The surface this binder covers is a mixed one: a greasy, aromatic strand and the loop after it run through the middle, with acidic patches to either side. It belongs to a CAP domain-containing protein from Xanthovirga aplysinae, and the sequence shown may be only one domain of it. The binder is a nanobody, a single antibody domain that reaches its target mainly through three loops, CDR1, CDR2 and CDR3. Every structure and outcome here is computed, not measured: the effect of each sequence change is read from how confidently a structure prediction model places the two proteins together.

Target sequence: MRNLFLLFIFSTSLFLFSCDNNEVFPEENPTDDNVENEGGSDESSINAEILNLVNLHRSSIGKPPLEANEVLFEEAKKHTEYMISIDDINHDGFDERADRIREAVNGSSVAENVAYGYPTAEDVVNGWLNSPGHRKNIEGDYTLSGISALRNKNGVYFYTHIFLKQ

Starting binder sequence: QVQLVESGGGLVQPGGSLRLSCVDSRSIVSISFANWYRQAPGKERELVAALTTDGRTHYADSVKGRFTISRDNAKNTVYLQMRDLKPEDTAVYYCNLALVRPGSPLPWGQGTQVTVSS

The two are predicted to dock like this:
Amino acid sequence: MRNLFLLFIFSTSLFLFSCDNNEVFPEENPTDDNVENEGGSDESSINAEILNLVNLHRSSIGKPPLEANEVLFEEAKKHTEYMISIDDINHDGFDERADRIREAVNGSSVAENVAYGYPTAEDVVNGWLNSPGHRKNIEGDYTLSGISALRNKNGVYFYTHIFLKQ
Amino acid sequence: QVQLVESGGGLVQPGGSLRLSCVDSRSIVSISFANWYRQAPGKERELVAALTTDGRTHYADSVKGRFTISRDNAKNTVYLQMRDLKPEDTAVYYCNLALVRPGSPLPWGQGTQVTVSS
Repeated sequence: MRNLFLLFIFSTSLFLFSCDNNEVFPEENPTDDNVENEGGSDESSINAEILNLVNLHRSSIGKPPLEANEVLFEEAKKHTEYMISIDDINHDGFDERADRIREAVNGSSVAENVAYGYPTAEDVVNGWLNSPGHRKNIEGDYTLSGISALRNKNGVYFYTHIFLKQ
Repeated sequence: QVQLVESGGGLVQPGGSLRLSCVDSRSIVSISFANWYRQAPGKERELVAALTTDGRTHYADSVKGRFTISRDNAKNTVYLQMRDLKPEDTAVYYCNLALVRPGSPLPWGQGTQVTVSS
């Protein structure tokens, strides 16, 4: 009557998982010392973690990493603040935002992902990757990134991720 | 009008158990990324637990090992099973859903009060 003991014994056969698919779990392990200061540039640890996870995904499909850019970040931040102020996620003002960014960094195509209510970087990146239109932006031919995650008064995150091809 | 309804709170002694429910009559909860938050008097609202669309779970350190979030898709309900309750778990508990598509978040419900006292 100790089914736990049977599980424990069969847990040993978990080594047979060849669970190298568990090893796919990034030794890069985003919860390690890199949780708050990934990417070598990070005041906001969640923004840096989102970029790291996006770039891990891009690497897995043979795409070059996106580089963080201050102009894109400032525009993402303004949009996240706007969305918080009206309690809505949207792409209001995107054309104007994209025009400013293209001119500032001499860029071309621009895309944008938004989200609400995901408590961690891993959660929002997975939420976007599980949505075909948002996944397409993450996998697209872009070179620069700006990400802003901000909490509203209830502690809930709003997100803007802007992509640009320079 | 779509809204989330929390229930299952009450007064319980330390060490006791409660099971909270979050229901939406329009069946949105069963297909969504769901969160439980709590707010104690004078405190900011804080994340307690999350259940992803693909079934992964996250917990605040203060409740890990004592609370379990789960979902019953047939009942369109998300649960928070709370065990070994402590006075610091006293709060109003709220559920909330995440989104990636443009639109307004569902309004917060009234919440359900959990009170842990001797």

Residues are numbered sequentially along each chain, not by an antibody scheme. In the starting model, the binder's CDR3 lies along the target's Y116 strand. There, binder L99 shares a backbone hydrogen bond with Y116, and G103 shares one with target I89. Binder V100 sits among target Y118, W128 and H134. From CDR1, F33 covers target Y118, P119 and D123, while R56 and H58 of CDR2 face the acidic pair E122 and D123. Framework residues Y37, R45 and W108 rest against target N154 and V156 at the edge. This is the first working design.

The first variant is S104Y, in CDR3. S104 hydrogen-bonds to target D88 through both its backbone and its side chain. Introducing S104Y into the binder is predicted to lower its affinity for the target severely, so the starting sequence stays the working design. The model no longer settles on a reliable placement, and no new contacts can be read. A likely reason is that a bulky, neutral aromatic ring suits this small acidic corner poorly.

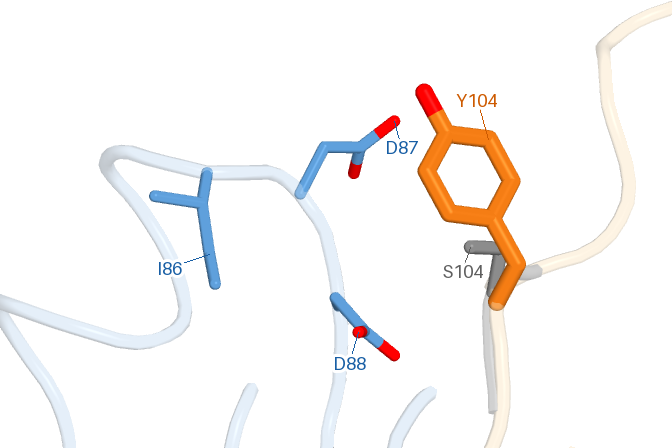
Close-up of S104Y beside target residues I86, D87 and D88, with the old side chain in gray, the new one in orange and the target in blue. In every panel, a dashed line is a polar contact in that particular model; the text goes by what most predictions agree on, which may be fewer bonds.

The next variant is F33H/L99T/G103M. F33 lies on target Y118, P119 and D123; L99 packs against I89 and Y116 as well as making its backbone bond; G103 bonds to I89 through its backbone. The predicted binding outcome, with the working design as the point of comparison, is a plain loss, and none of the three mutations is kept. Both backbone bonds survive, but H33 no longer reaches P119, T99 loses its side-chain packing, and binder H58 stops packing on D123. The loss of greasy contact probably contributes, though the three mutations cannot be separated.

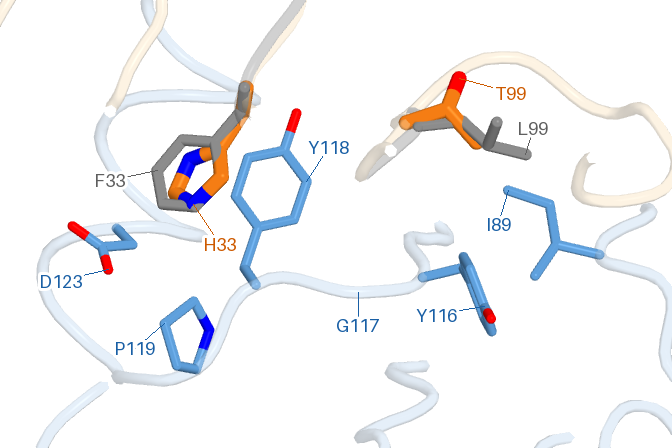
Close-up of F33H and L99T with target residues I89, Y116, G117, Y118, P119 and D123.

L99Y/R101L/P102L changes three CDR3 positions. L99 has the contacts just described, whereas R101 only grazes target I89, and P102 lies lightly against I89, N90 and H91. Given this variant, the model would expect binding that is severely diminished, and the working design is unchanged. The predicted complex is too uncertain to assign contacts. Tyrosine's extra size at 99 may be hard to fit, but the combination hides which mutation matters.

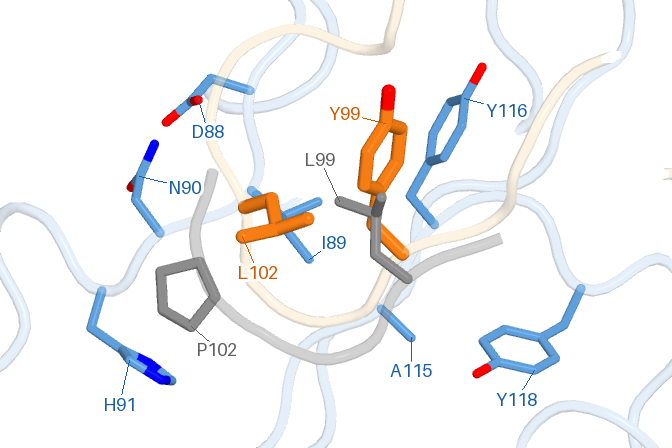
Close-up of L99Y and P102L, laid onto the earlier design's pose, with target residues D88, I89, N90, H91, A115, Y116 and Y118.

G103N is a single mutation at the CDR3 glycine whose backbone pairs with target I89. Should it be made, recognition of the target is predicted to deteriorate badly, so G103 stays. The model offers no dependable pose from which to read the asparagine's contacts. Glycine has no side chain, so the likely problem is added bulk where the loop runs close to the target.

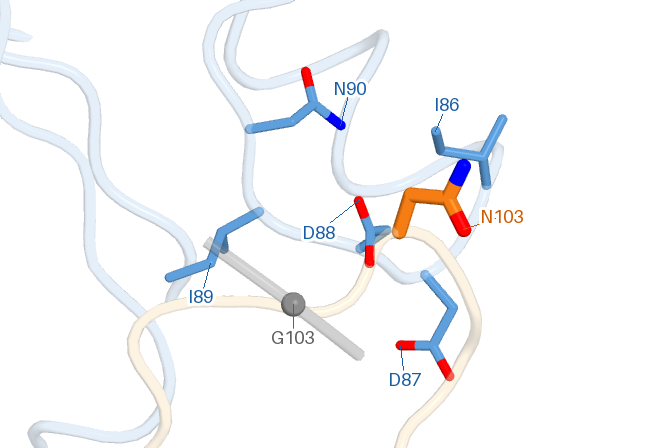
Close-up of G103N, laid onto the earlier design's pose, with target residues I86, D87, D88, I89 and N90.

F33Q/R101L/S104R touches CDR1 once and CDR3 twice. F33 covers target Y118, P119 and D123, R101 grazes I89, and S104 holds D88. From what the model says, this variant likely enhances binding, by a plain margin, and all three mutations are carried forward. Q33 gives up P119 but hydrogen-bonds to D123; L101 lightly meets I89 and H134; the R104 side chain hydrogen-bonds to the backbone of I86 and D87. A positive charge plausibly suits this acidic stretch, but the gain belongs to the set, not to any one member.

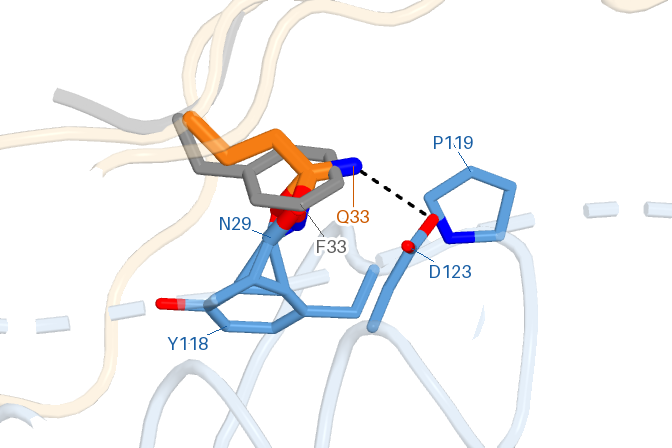
Close-up of F33Q, with the old binder laid onto the new pose, and target residues N29, Y118, P119 and D123.

S32N/N35H/L99I follows, built on the new working design. S32 has no lasting contact with the target, the N35 side chain hydrogen-bonds to the backbone of G117, and L99 now packs on Y116 alone while keeping its backbone bond there. Model output for the variant: severely impaired predicted binding, so none of it is kept. No trustworthy interface remains to inspect. Replacing N35's compact amide with a larger ring is one possible cause, but the data do not isolate it.

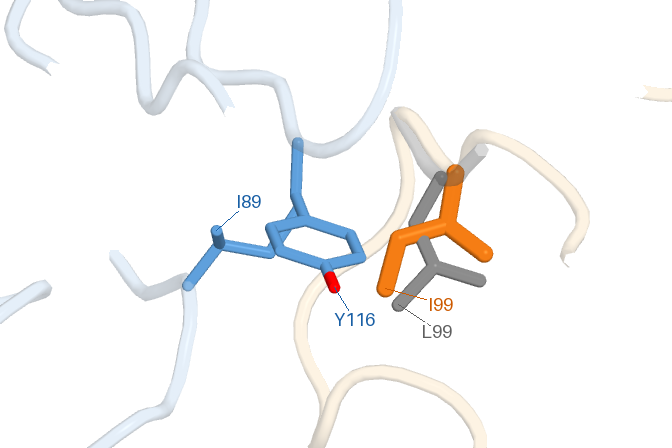
Close-up of L99I with target residues I89 and Y116.

R56H/V100H/R104N alters three contact positions. R56 forms a salt bridge with target E122 and D123, V100 packs on Y118, W128 and H134 and bonds to H134 through its backbone, and R104 holds the backbone of I86 and D87. Introducing these mutations is predicted to lower the binder's affinity for the target plainly, and the working design stands. H56 finds no lasting partner, and N104 merely comes near D88. H100 does gain a hydrogen bond to Y118 and packing on A115 and S131, and P102 packs on I89 and N90, but N96, L99 and P105 all lose contacts with Y116. Weaker positive charge opposite the target's acids is a likely factor.

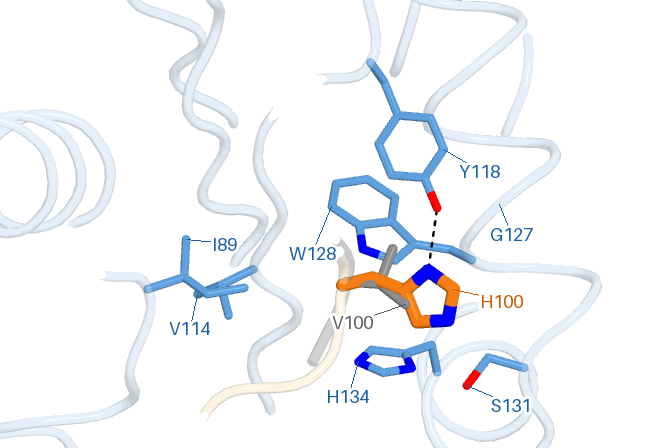
Close-up of V100H with target residues I89, V114, Y118, G127, W128, S131 and H134.

In A50T/V100L/G103I, A50 lies only lightly against target P119, while V100 and G103 keep the contacts already described. The predicted binding outcome, with the working design as the point of comparison, is again a plain loss, so the variant is set aside. L100 adds packing on A115 but loses its backbone bond to H134, and I103 loses its backbone bond to I89. Binder H58 and N96 also drop their hydrogen bonds to D123 and Y116. Added bulk at 103 may disturb the loop, though three mutations share the result.

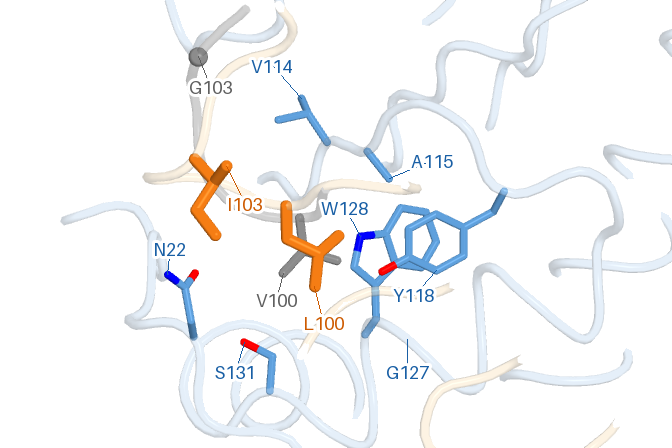
Close-up of V100L and G103I with target residues N22, V114, A115, Y118, G127, W128 and S131.

G103N now returns, this time in the working design that carries Q33, L101 and R104. G103 still pairs its backbone with I89. Given this mutation, the model would expect binding that is severely diminished, and glycine is retained. Here the interface can be read: N103 keeps the backbone bond and V100 gains packing on G127, while N96 loses its bond to Y116. Since the bond at 103 persists, its loss cannot be the explanation; the cost of a side chain there remains a plausible one.

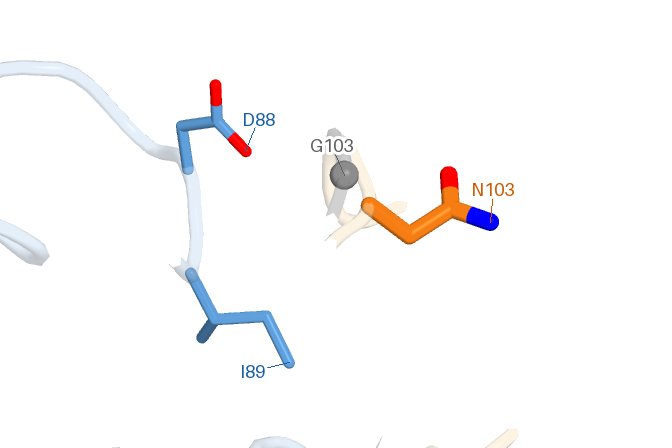
Close-up of G103N in the later working design, with target residues D88 and I89.

R104N tests a single CDR3 position, where the arginine side chain holds the backbone of target I86 and D87. Should it be made, recognition of the target is predicted to deteriorate plainly, so R104 is kept. N104 comes near D88 without a firm contact, and L99 stops packing on Y116. Asparagine is shorter and uncharged, which probably explains why it cannot replace arginine here.

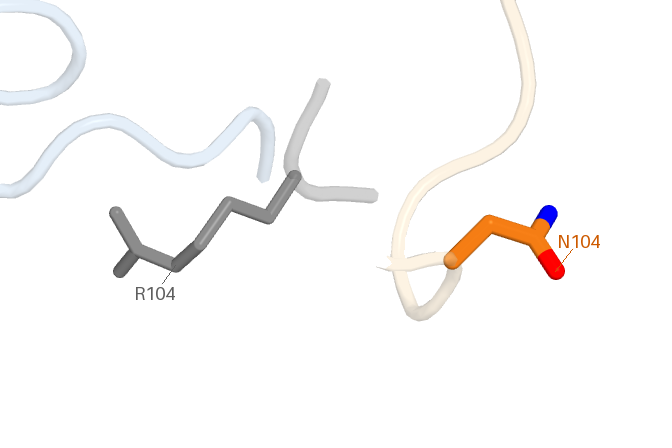
Close-up of R104N, with the old binder laid onto the new pose and no target residue near enough to be drawn.

L99W, another single mutation, replaces the leucine that packs on Y116 and shares a backbone bond with it. From what the model says, it likely has no real effect on binding, and leucine remains in the working design. W99 keeps the backbone bond, but its packing on Y116 and N96's hydrogen bond to Y116 both disappear. The contacts alone do not explain why the prediction holds level.

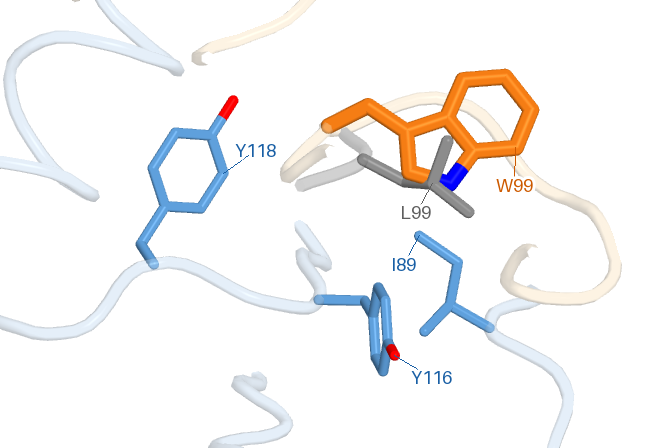
Close-up of L99W with target residues I89, Y116 and Y118.

Q33R/R56M/V100R changes one residue in each CDR. Q33 packs on Y118 and D123 and hydrogen-bonds to D123; R56 has its salt bridge to E122 and D123; V100 sits among Y118, W128 and H134. Model output for the variant: severely impaired predicted binding, and the working design is unchanged. The interface is too poorly defined to describe. Placing a charge at 100, among aromatic neighbors, is a likely handicap, but its share cannot be measured here.

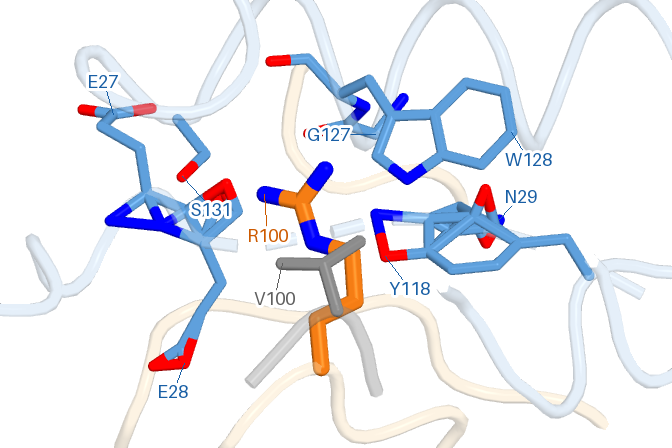
Close-up of V100R, laid onto the earlier design's pose, with target residues E27, E28, N29, Y118, G127, W128 and S131.

N35L/T53L/G103Y combines changes in all three loops. N35 hydrogen-bonds to the backbone of G117, T53 makes no lasting contact, and G103 pairs with I89. Introducing the three together is predicted to lower affinity for the target severely, so none is carried forward. No pose is firm enough to show what the new residues touch. Leucine cannot supply the side-chain hydrogen bond that asparagine makes at 35, which may be part of the cost.

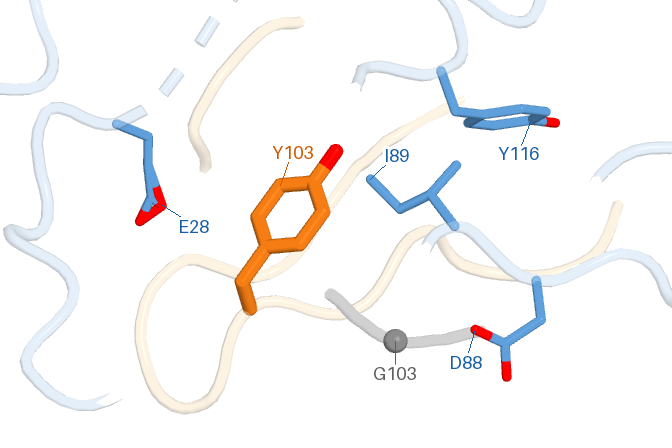
Close-up of G103Y, laid onto the earlier design's pose, with target residues E28, D88, I89 and Y116.

In I31L/L99D/R104S, I31 has no lasting contact, L99 packs on and bonds to Y116, and R104 holds the backbone of I86 and D87. The predicted binding outcome, with the working design as the point of comparison, is a plain loss, and the earlier residues stay. L31 still touches nothing firmly, D99 keeps only the backbone bond, and S104 barely meets D88. N96 loses Y116, while V100 gains G127. Losing the positive charge at 104 probably hurts, although the mutations act together.

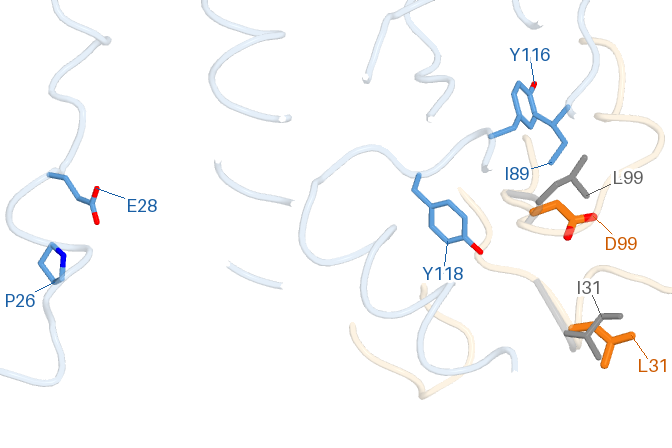
Close-up of L99D and I31L with target residues P26, E28, I89, Y116 and Y118.

A98L enlarges a small CDR3 residue that packs on target G117 and Y118. Given this single mutation, the model would expect binding that is severely diminished, so alanine stays. The leucine's contacts cannot be assigned with any confidence. As both residues are greasy, the likely difference is size: the space beside G117 and Y118 seems to suit a small side chain.

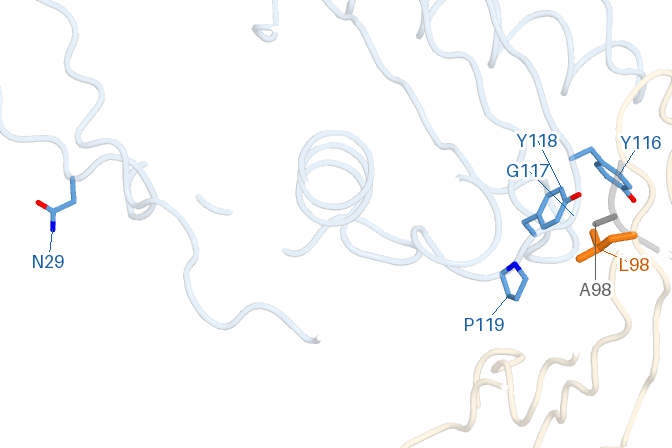
Close-up of A98L with target residues N29, Y116, G117, Y118 and P119.

G103P puts proline at the glycine that pairs with I89. Should it be made, recognition of the target is predicted to deteriorate badly, and G103 is kept once more. The model finds no stable arrangement to interpret. Proline is both bulkier and more rigid than glycine, a poor match for a position that seems to need a bare, flexible backbone.

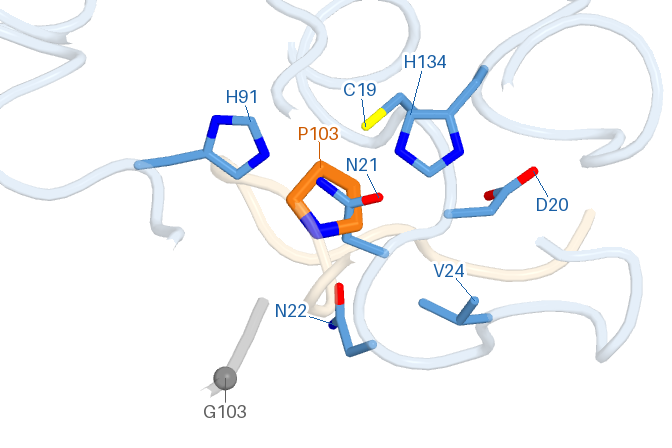
Close-up of G103P, laid onto the earlier design's pose, with target residues C19, D20, N21, N22, V24, H91 and H134.

Q33F changes only CDR1, where Q33 packs on Y118 and D123 and hydrogen-bonds to D123. From what the model says, this mutation likely enhances binding by a large margin, and it is carried forward. F33 gives up the hydrogen bond but packs on Y118, P119 and D123, and V100 gains packing on A115. A greasy aromatic ring probably suits the surface of Y118 and P119 better than a polar amide does.

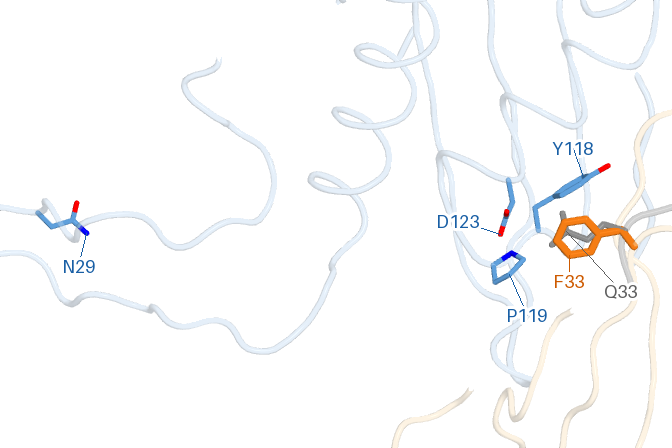
Close-up of Q33F with target residues N29, Y118, P119 and D123.

This last variant is the best design overall, and it is predicted to bind far better than the start. Because position 33 is phenylalanine again, only R101L and S104R separate the two sequences.

Best binder sequence: QVQLVESGGGLVQPGGSLRLSCVDSRSIVSISFANWYRQAPGKERELVAALTTDGRTHYADSVKGRFTISRDNAKNTVYLQMRDLKPEDTAVYYCNLALVLPGRPLPWGQGTQVTVSS

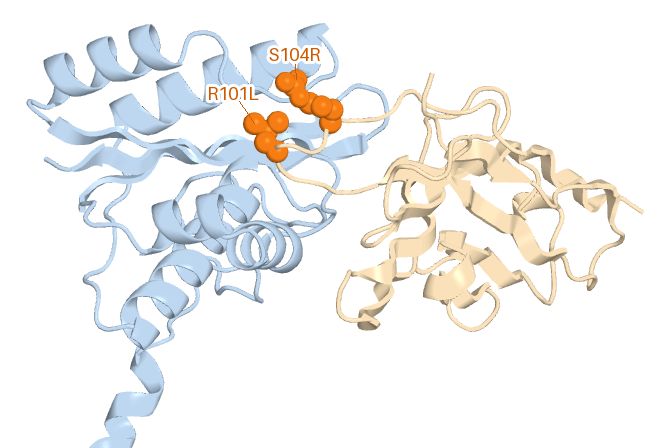
The whole complex, with the target in pale blue, the binder in pale orange and the side chains that differ from the start as orange spheres.

In its modelled interface, L101 packs on target I89, N90, H91 and V114, and R104 forms a salt bridge with D88.

Taken together, the predictions favor a binder that matches each part of this surface in kind. Against Y118 and P119, position 33 wants a greasy aromatic: phenylalanine clearly beats glutamine in a direct swap, while histidine and arginine appear only in losing combinations. Near D87 and D88, position 104 favors arginine; asparagine alone costs binding, and tyrosine fares badly in the original background. Leucine at 101 accompanies the gain, but its own share is untested.

Position 103 should remain glycine, since asparagine and proline each cost heavily on their own, and position 98 should remain small. At 99, leucine and tryptophan are predicted to be equivalent; other replacements lose only in company, so their individual effects stay open. Keeping N35 for G117, R56 for the acidic helix and V100 for the pocket around W128 is sensible but less certain, because those positions change only within groups. What to avoid is bulk at 98 or 103, and the loss of positive charge at 104 once arginine is there.